# Designing a minibinder for an SCP-2 family protein

Our target is an SCP-2 sterol transfer family protein from Micromonosporaceae, or possibly one domain of it: MSETTREFFDALERHGHERLLKKTNGTIRFDLEHDHQVDHWLVEIRGGAVRVSQQNSDADTVVRSDNAFFDRMVRGEAKPLPAWLRNDITTEGKFQFIVLLERLFAPPPGARHPRLAVRDGGSDEK

We start from this 72-residue minibinder: NDKDKAFLEIAKESGVSFEIVKKAFEKVKLEVYYKDLSVKEIIELLRKNGYKAIYKEDDDGYYFFFSFLKPQ

Structure prediction before any mutation:
Amino acid sequence: MSETTREFFDALERHGHERLLKKTNGTIRFDLEHDHQVDHWLVEIRGGAVRVSQQNSDADTVVRSDNAFFDRMVRGEAKPLPAWLRNDITTEGKFQFIVLLERLFAPPPGARHPRLAVRDGGSDEK
Amino acid sequence: NDKDKAFLEIAKESGVSFEIVKKAFEKVKLEVYYKDLSVKEIIELLRKNGYKAIYKEDDDGYYFFFSFLKPQ
């Protein structure tokens, strides 16, 4: 399990309510593959509030990814909907939660990305 | 497999055929494969390709509706 992954889920549990609206309810399990192992992260969302645990439980949507690719999404280097379309990640469950993934990978509140690369993907306003 | 299920769900919510939804995504597939586009940008790309795609977010919900208007 990578440090990036652990920090992401810790931050999601602490700050997820700031990224999710009060009507958001549901469960997403992330199955993250590395070194021939699969880590299971269960994300439970109730009224926008987030609880995270490491359980292989059923969920409304299951997202499968190589852990290295997941970490790229966490860092903003890849976006979930295009990744899903490219089969870089796969999902089972409701399409609405695939769209929700974009909100889950938003930067922590108050964080500022050190934008050292070109700006061709830097539309993060409004 | 999982893409077809998602396209069917969108079609049911939109009131349009599965074939319309699938064709819409197939039409923009290459651009999406080579560009990391947000949901909003993908909606705009669908519109540029002649599809009446809709994306809405309400104040209290996280139900982003990725759907289409029925043709007349």

Let's look at the site. The binder's first helix lies against the target's Trp84, Leu85 and Phe95. Its second helix also meets Leu85, and its third covers Leu81 and Val99. Around these hydrophobic residues, the target offers charged ones, including Lys23, Lys79, Arg86 and Arg103.

Every structure and outcome here is a computed prediction, untested by experiment. We compare each mutant with the running best, initially the starting design.

1. We begin with F65N, and predicted binding is much stronger. Neither phenylalanine nor asparagine at this loop position holds a steady contact with the target. Elsewhere, the binder's Asp36 gains a salt bridge and a backbone hydrogen bond with the target's Lys79. The benefit seems indirect, perhaps through the loop's shape. This becomes the running best.

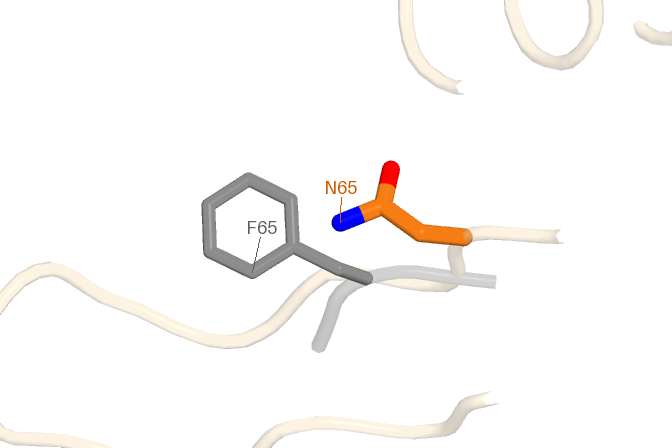
F65N, with the old binder laid onto the new pose and no target residue close enough to draw; close-ups show old side chains in gray, new ones in orange and target residues in blue. These views use one predicted model apiece and draw its polar contacts as dashes; the text counts only contacts that most of the models share.

2. Next comes V32A, which is predicted to impair binding. Val32, in the second helix, rests on the target's Pro82, whereas alanine only grazes Pro82 and Leu85. The smaller side chain probably gives up useful packing, and we keep valine for now.

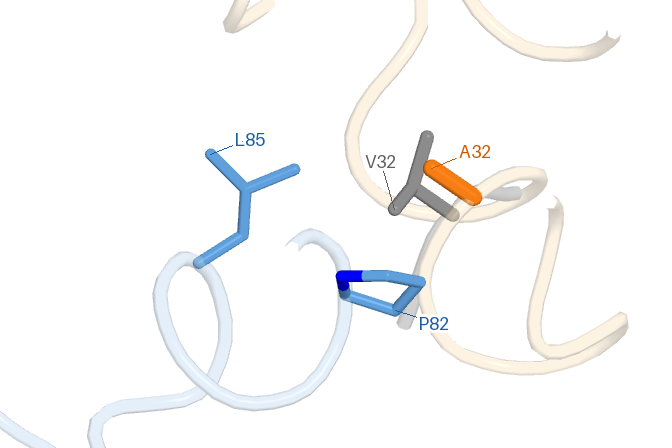
V32A beside the target's Pro82 and Leu85.

3. With V39M and K56E together, the mutant is far less likely to bind, by the model. Val39, in the third helix, sits against the target's Leu81, Val99 and Glu102, while Lys56, on a strand, has no lasting contact. The mutant cannot be placed reliably. Methionine may crowd a snug site, but the charge reversal could also be responsible.

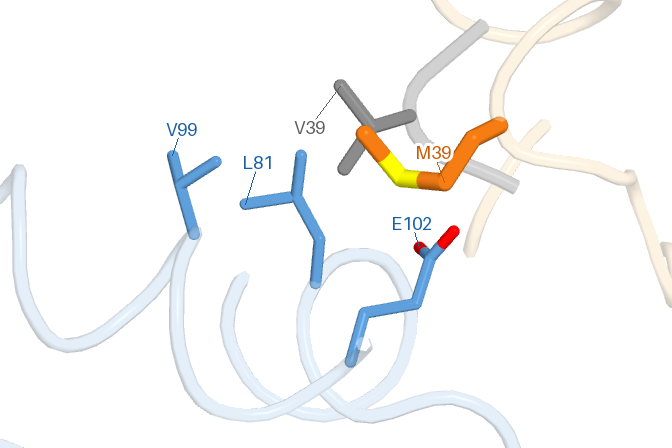
V39M laid onto the earlier pose, with the target's Leu81, Val99 and Glu102.

4. Now we combine E9Q, V32A, D60Y and F64E, and predicted affinity is higher. The pose shifts. Position 60, in a loop, trades a salt bridge with the target's Lys23 for packing on Arg19. Position 64, on a strand, leaves the target's Phe95 and Val99 and takes over that salt bridge. Gln9 only brushes the target's Gly93, Lys94 and Phe95, and Ala32 skims Pro82. Since V32A was unfavorable alone, the other swaps may compensate for it, though we cannot credit any one. All four go forward.

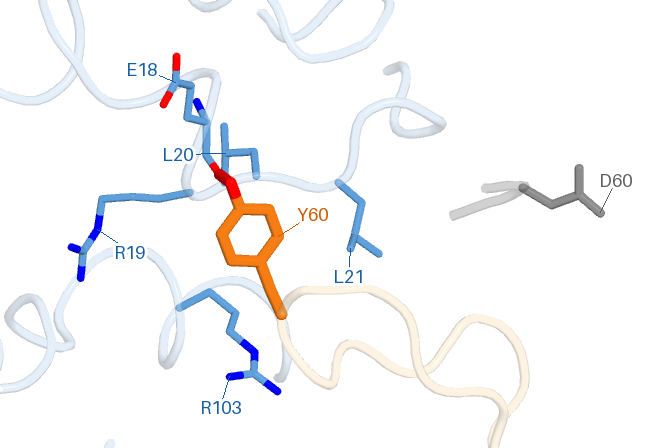
D60Y, with the old binder laid onto the new pose, near the target's Arg19, Leu20, Leu21 and Arg103.

5. Pairing K29Y with F66Y is predicted to be very damaging. Tyr29, in the second helix, leans on the target's Leu85 as lysine did, and loop position 66 gains a contact with the target's Gln96. But the pose moves, pulling the binder's Phe7 off Trp84 and its Phe25 off Leu85. Those losses plausibly outweigh the gain, and we drop the pair.

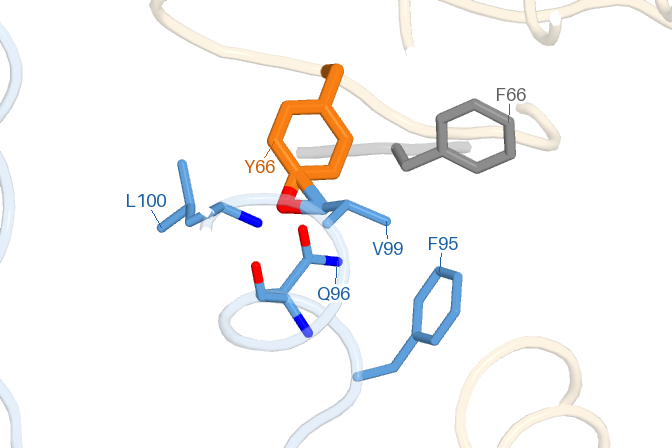
F66Y, with the old binder laid onto the new pose, near the target's Phe95, Gln96, Val99 and Leu100.

6. For A6K, predicted binding is much weaker. Ala6, in the first helix, nestles against the target's Trp84 and Phe95, and with lysine no dependable pose emerges. A long, charged side chain probably fits poorly against these rings.

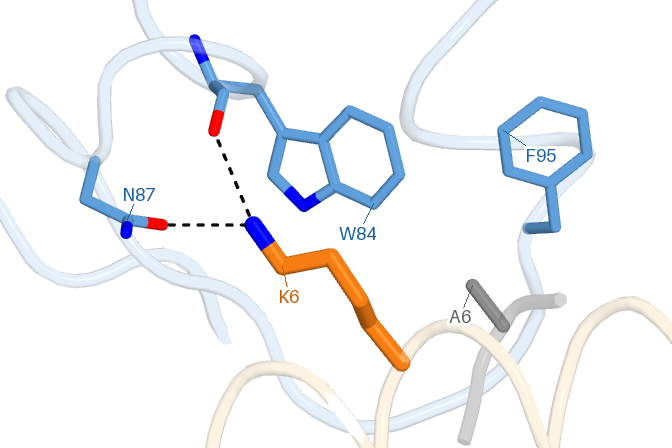
A6K with the target's Trp84, Asn87 and Phe95.

7. One helical turn earlier, K3L is predicted to impair binding severely. Lys3 lies along the target's Trp84 and Leu85 and hydrogen-bonds to Asn87 and the Trp84 backbone. The mutant's placement is uncertain. Leucine offers hydrophobic surface, but its side chain cannot make hydrogen bonds, which may explain the loss.

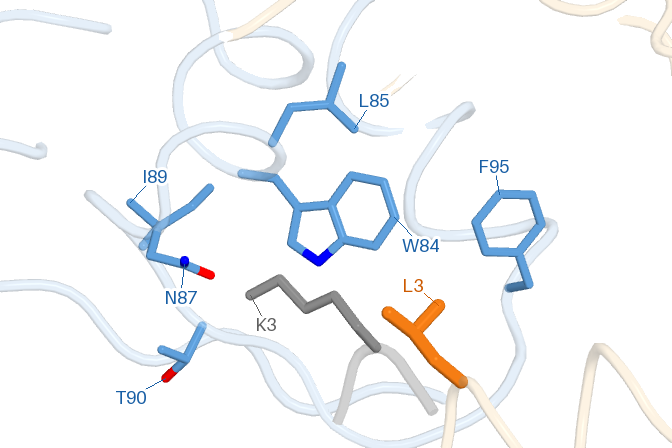
K3L near the target's Trp84, Leu85, Asn87 and Phe95.

8. F7Y adds a hydroxyl on the same helix, and predicted affinity is lower. Either ring rests on the target's Trp84, so the contacts don't explain the difference. Phenylalanine stays.

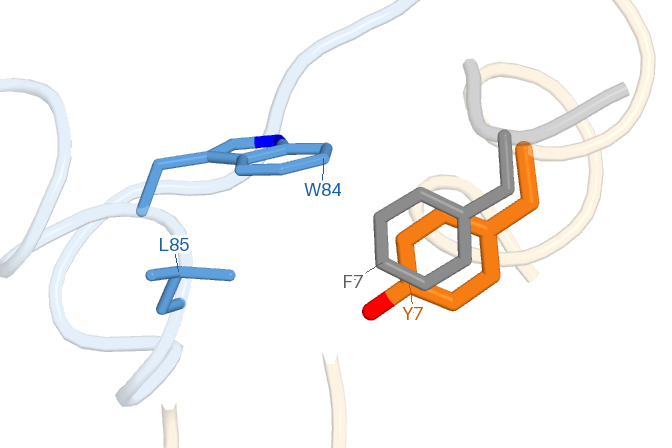
F7Y beside the target's Trp84 and Leu85.

9. With F25W, binding is far less likely, by the model. Phe25, in the second helix, touches the target's Leu85, and tryptophan reaches Leu81 and Phe95 as well. Yet the pose shifts, and the binder's Tyr63 leaves the target's Val99. The larger ring may gain its contacts by displacing the rest of the binder.

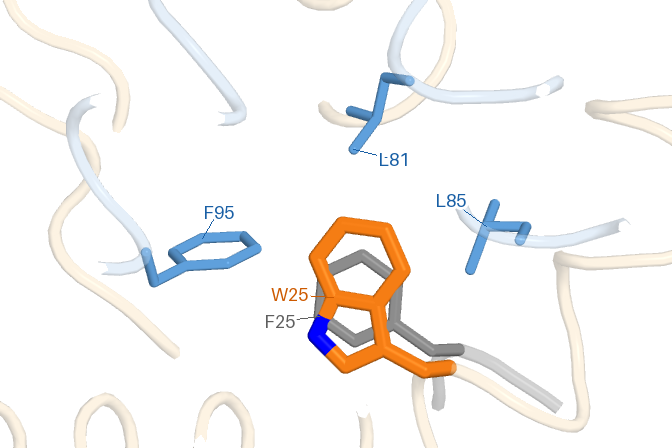
F25W with the target's Leu81, Leu85 and Phe95.

10. Take V39H with E64D: predicted binding is much weaker. His39 keeps the target's Leu81 and Val99 and the backbone hydrogen bond to Glu102, but no longer packs against that glutamate. The shorter acid at 64 switches from the target's Lys23 to Arg103. As the pose moves, the binder's Phe7 and Tyr63 lose their packing. Either swap could be responsible, although crowding at 39 would also fit the methionine result.

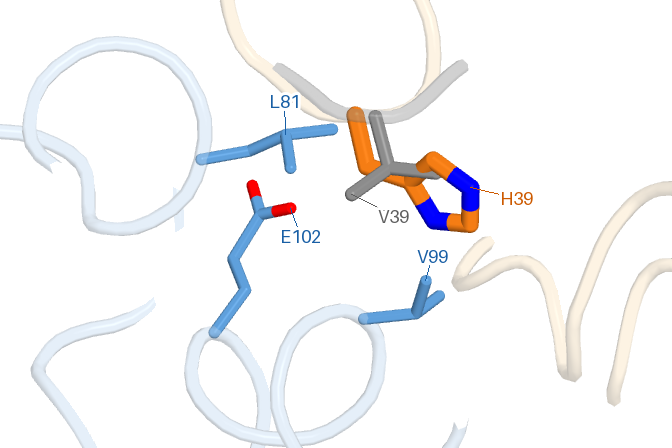
V39H with the target's Leu81, Val99 and Glu102.

11. Y63V with F66Y is predicted to improve binding. Strand position 63 gives up the target's Val99 and makes a backbone hydrogen bond to Arg103, while Tyr66, previously a phenylalanine without a steady partner, takes over Val99. The binder's Asp58, Tyr60 and Ser38 gain contacts with the target's Arg103, Leu20 and Pro108, respectively, though its Ile42 leaves Pro82. The two swaps may cooperate, and we carry both forward.

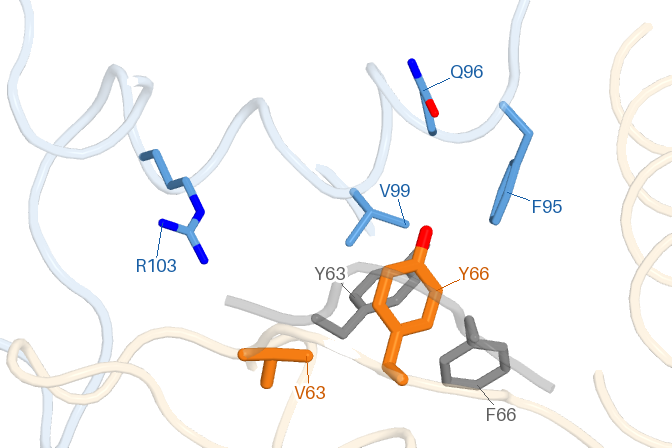
Y63V and F66Y, with the old binder laid onto the new pose, near the target's Phe95, Gln96, Val99 and Arg103.

12. On this new running best, A6K gives much lower predicted affinity. This time we can see a pose: Lys6 contacts the target's Trp84, Leu85 and Asn87, leaving alanine's partner Phe95. The binder's Asp2 loses its hold on the target's Trp84, Thr90 and Thr91. Making room for lysine seems to unseat the start of the helix.

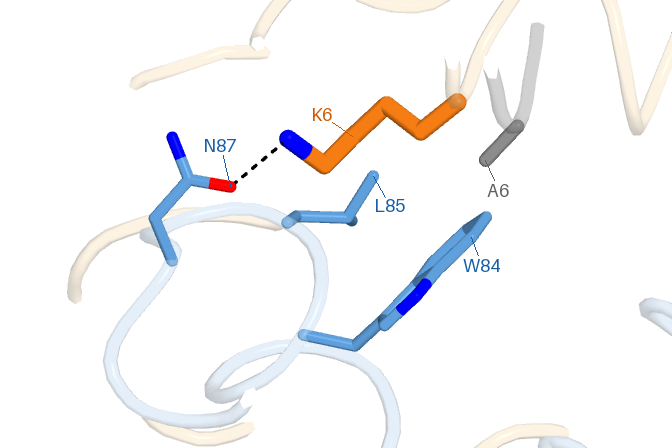
A6K, with the old binder laid onto the new pose, beside the target's Trp84, Leu85 and Asn87.

13. Combining A6K with E31K is predicted to be highly damaging. Position 31, in the second helix, has no steady contact with either charge. Lys6 again reaches the target's Asn87, and the binder's Asp2 loses the same partners, so A6K is the likelier cause.

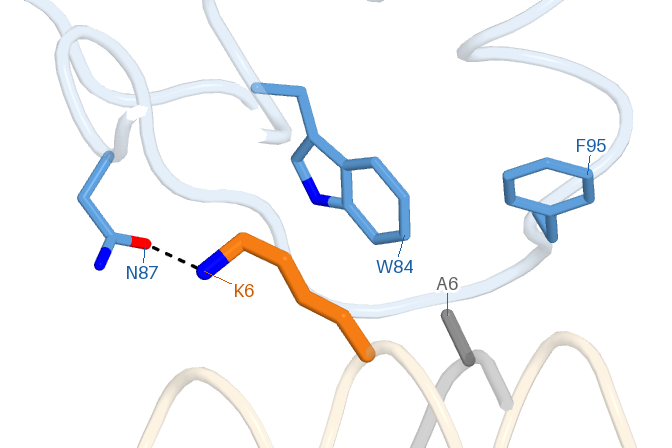
A6K near the target's Trp84, Asn87 and Phe95.

14. What about A6K with K29Y? Predicted binding is far weaker. Lys6 hydrogen-bonds to the target's Asn87 and Trp84 backbone, and Tyr29 adds a bond to the Leu85 backbone. But the pose shifts, and the binder's Asp2 exchanges its usual partners for Asn87. New hydrogen bonds apparently cannot make up for the disturbed fit.

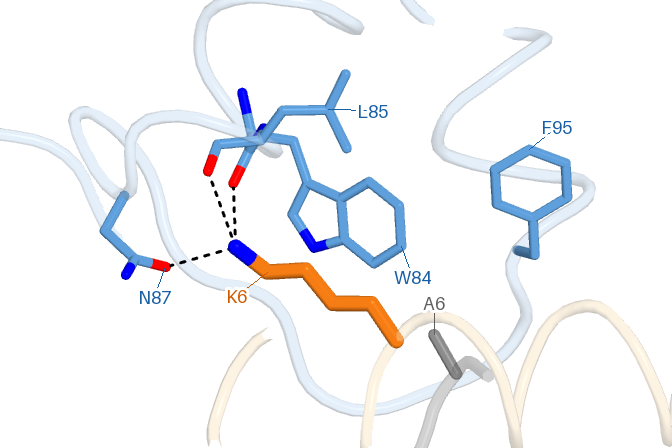
A6K with the target's Trp84, Leu85, Asn87 and Phe95.

15. K29Y alone is predicted to impair binding sharply. Lys29 lies against the target's Leu85, and the tyrosine mutant has no trustworthy pose. A flexible chain may suit this spot better than a bulky ring, which could also account for mutant 5.

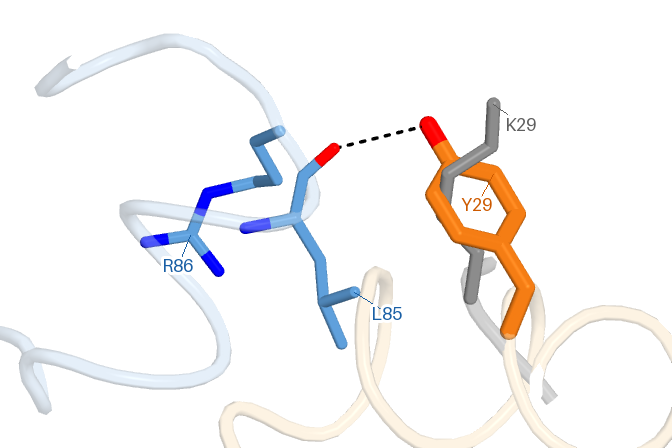
K29Y beside the target's Leu85 and Arg86.

16. K29E with Y60W makes binding much less likely, by the model. Besides replacing the lysine on the target's Leu85, this removes Tyr60, which now hydrogen-bonds to the target's Arg19 and Arg112 backbone and rests against Leu20, Arg112 and Pro114. The resulting pose is too uncertain to interpret, and we cannot separate the two swaps.

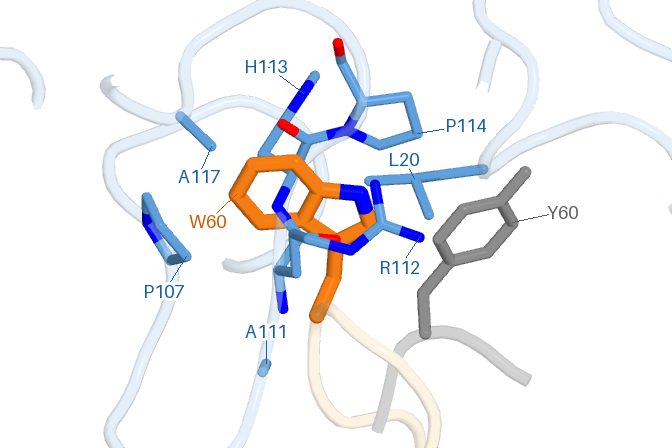
Y60W laid onto the earlier pose, near the target's Leu20, Arg112, His113 and Pro114.

17. For V16I, predicted affinity is lower. Neither side chain at this loop position steadily touches the target, yet the binder's Phe68 loses the target's Leu81. The extra bulk may act indirectly, through the binder's own packing.

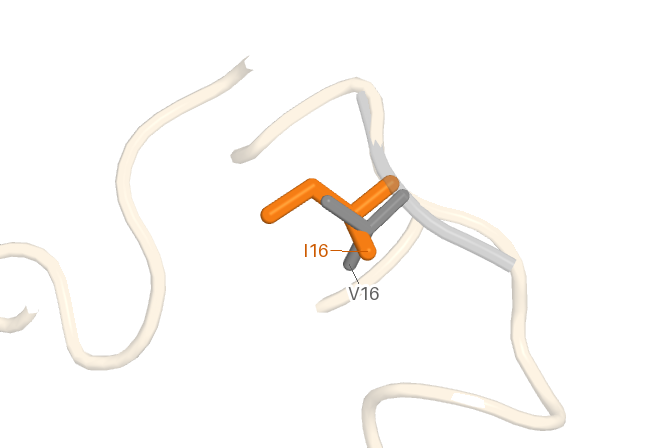
V16I, with no target residue close enough to draw.

The best design overall is mutant 11, carrying E9Q, V32A, D60Y, Y63V, F64E, F65N and F66Y. Its interface is modelled with confidence, and its predicted binding is much stronger than the starting design's.

Here is its sequence: NDKDKAFLQIAKESGVSFEIVKKAFEKVKLEAYYKDLSVKEIIELLRKNGYKAIYKEDDYGYVENYSFLKPQ

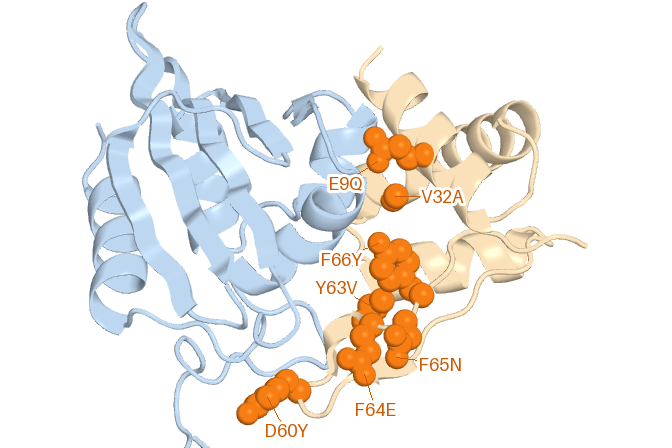
The final complex, with the target in pale blue, the binder in pale orange and side chains that differ from the start as orange spheres.

So what does this target want? The predictions favor close hydrophobic packing on its Trp84, Leu85 and Phe95, supplied by the binder's small Ala6, with Phe7, Ile10 and Phe25 around it. They favor lysine at binder positions 3 and 29, where a flexible chain can lie along that surface, and Asp2 to hydrogen-bond at its edge. The target's Leu81 and Val99 are covered by the binder's compact Val39, helped by Ile42, Tyr66 and Phe68.

Toward the rim, the best model pairs the binder's acidic Asp36, Asp58 and Glu64 with the target's Lys79, Arg103 and Lys23, respectively, and sets its Tyr60 and Tyr62 against the target's loops. These roles are read from the structure, without single swaps to isolate them. Away from the contacts, the predictions favor asparagine at binder position 65 and valine at 16.

They argue against lysine at 6, leucine at 3, tyrosine at 7 or 29, tryptophan at 25 and, less certainly, larger residues at 39. On this surface, a side chain that gains contacts of its own can cost more by disturbing the fit around it.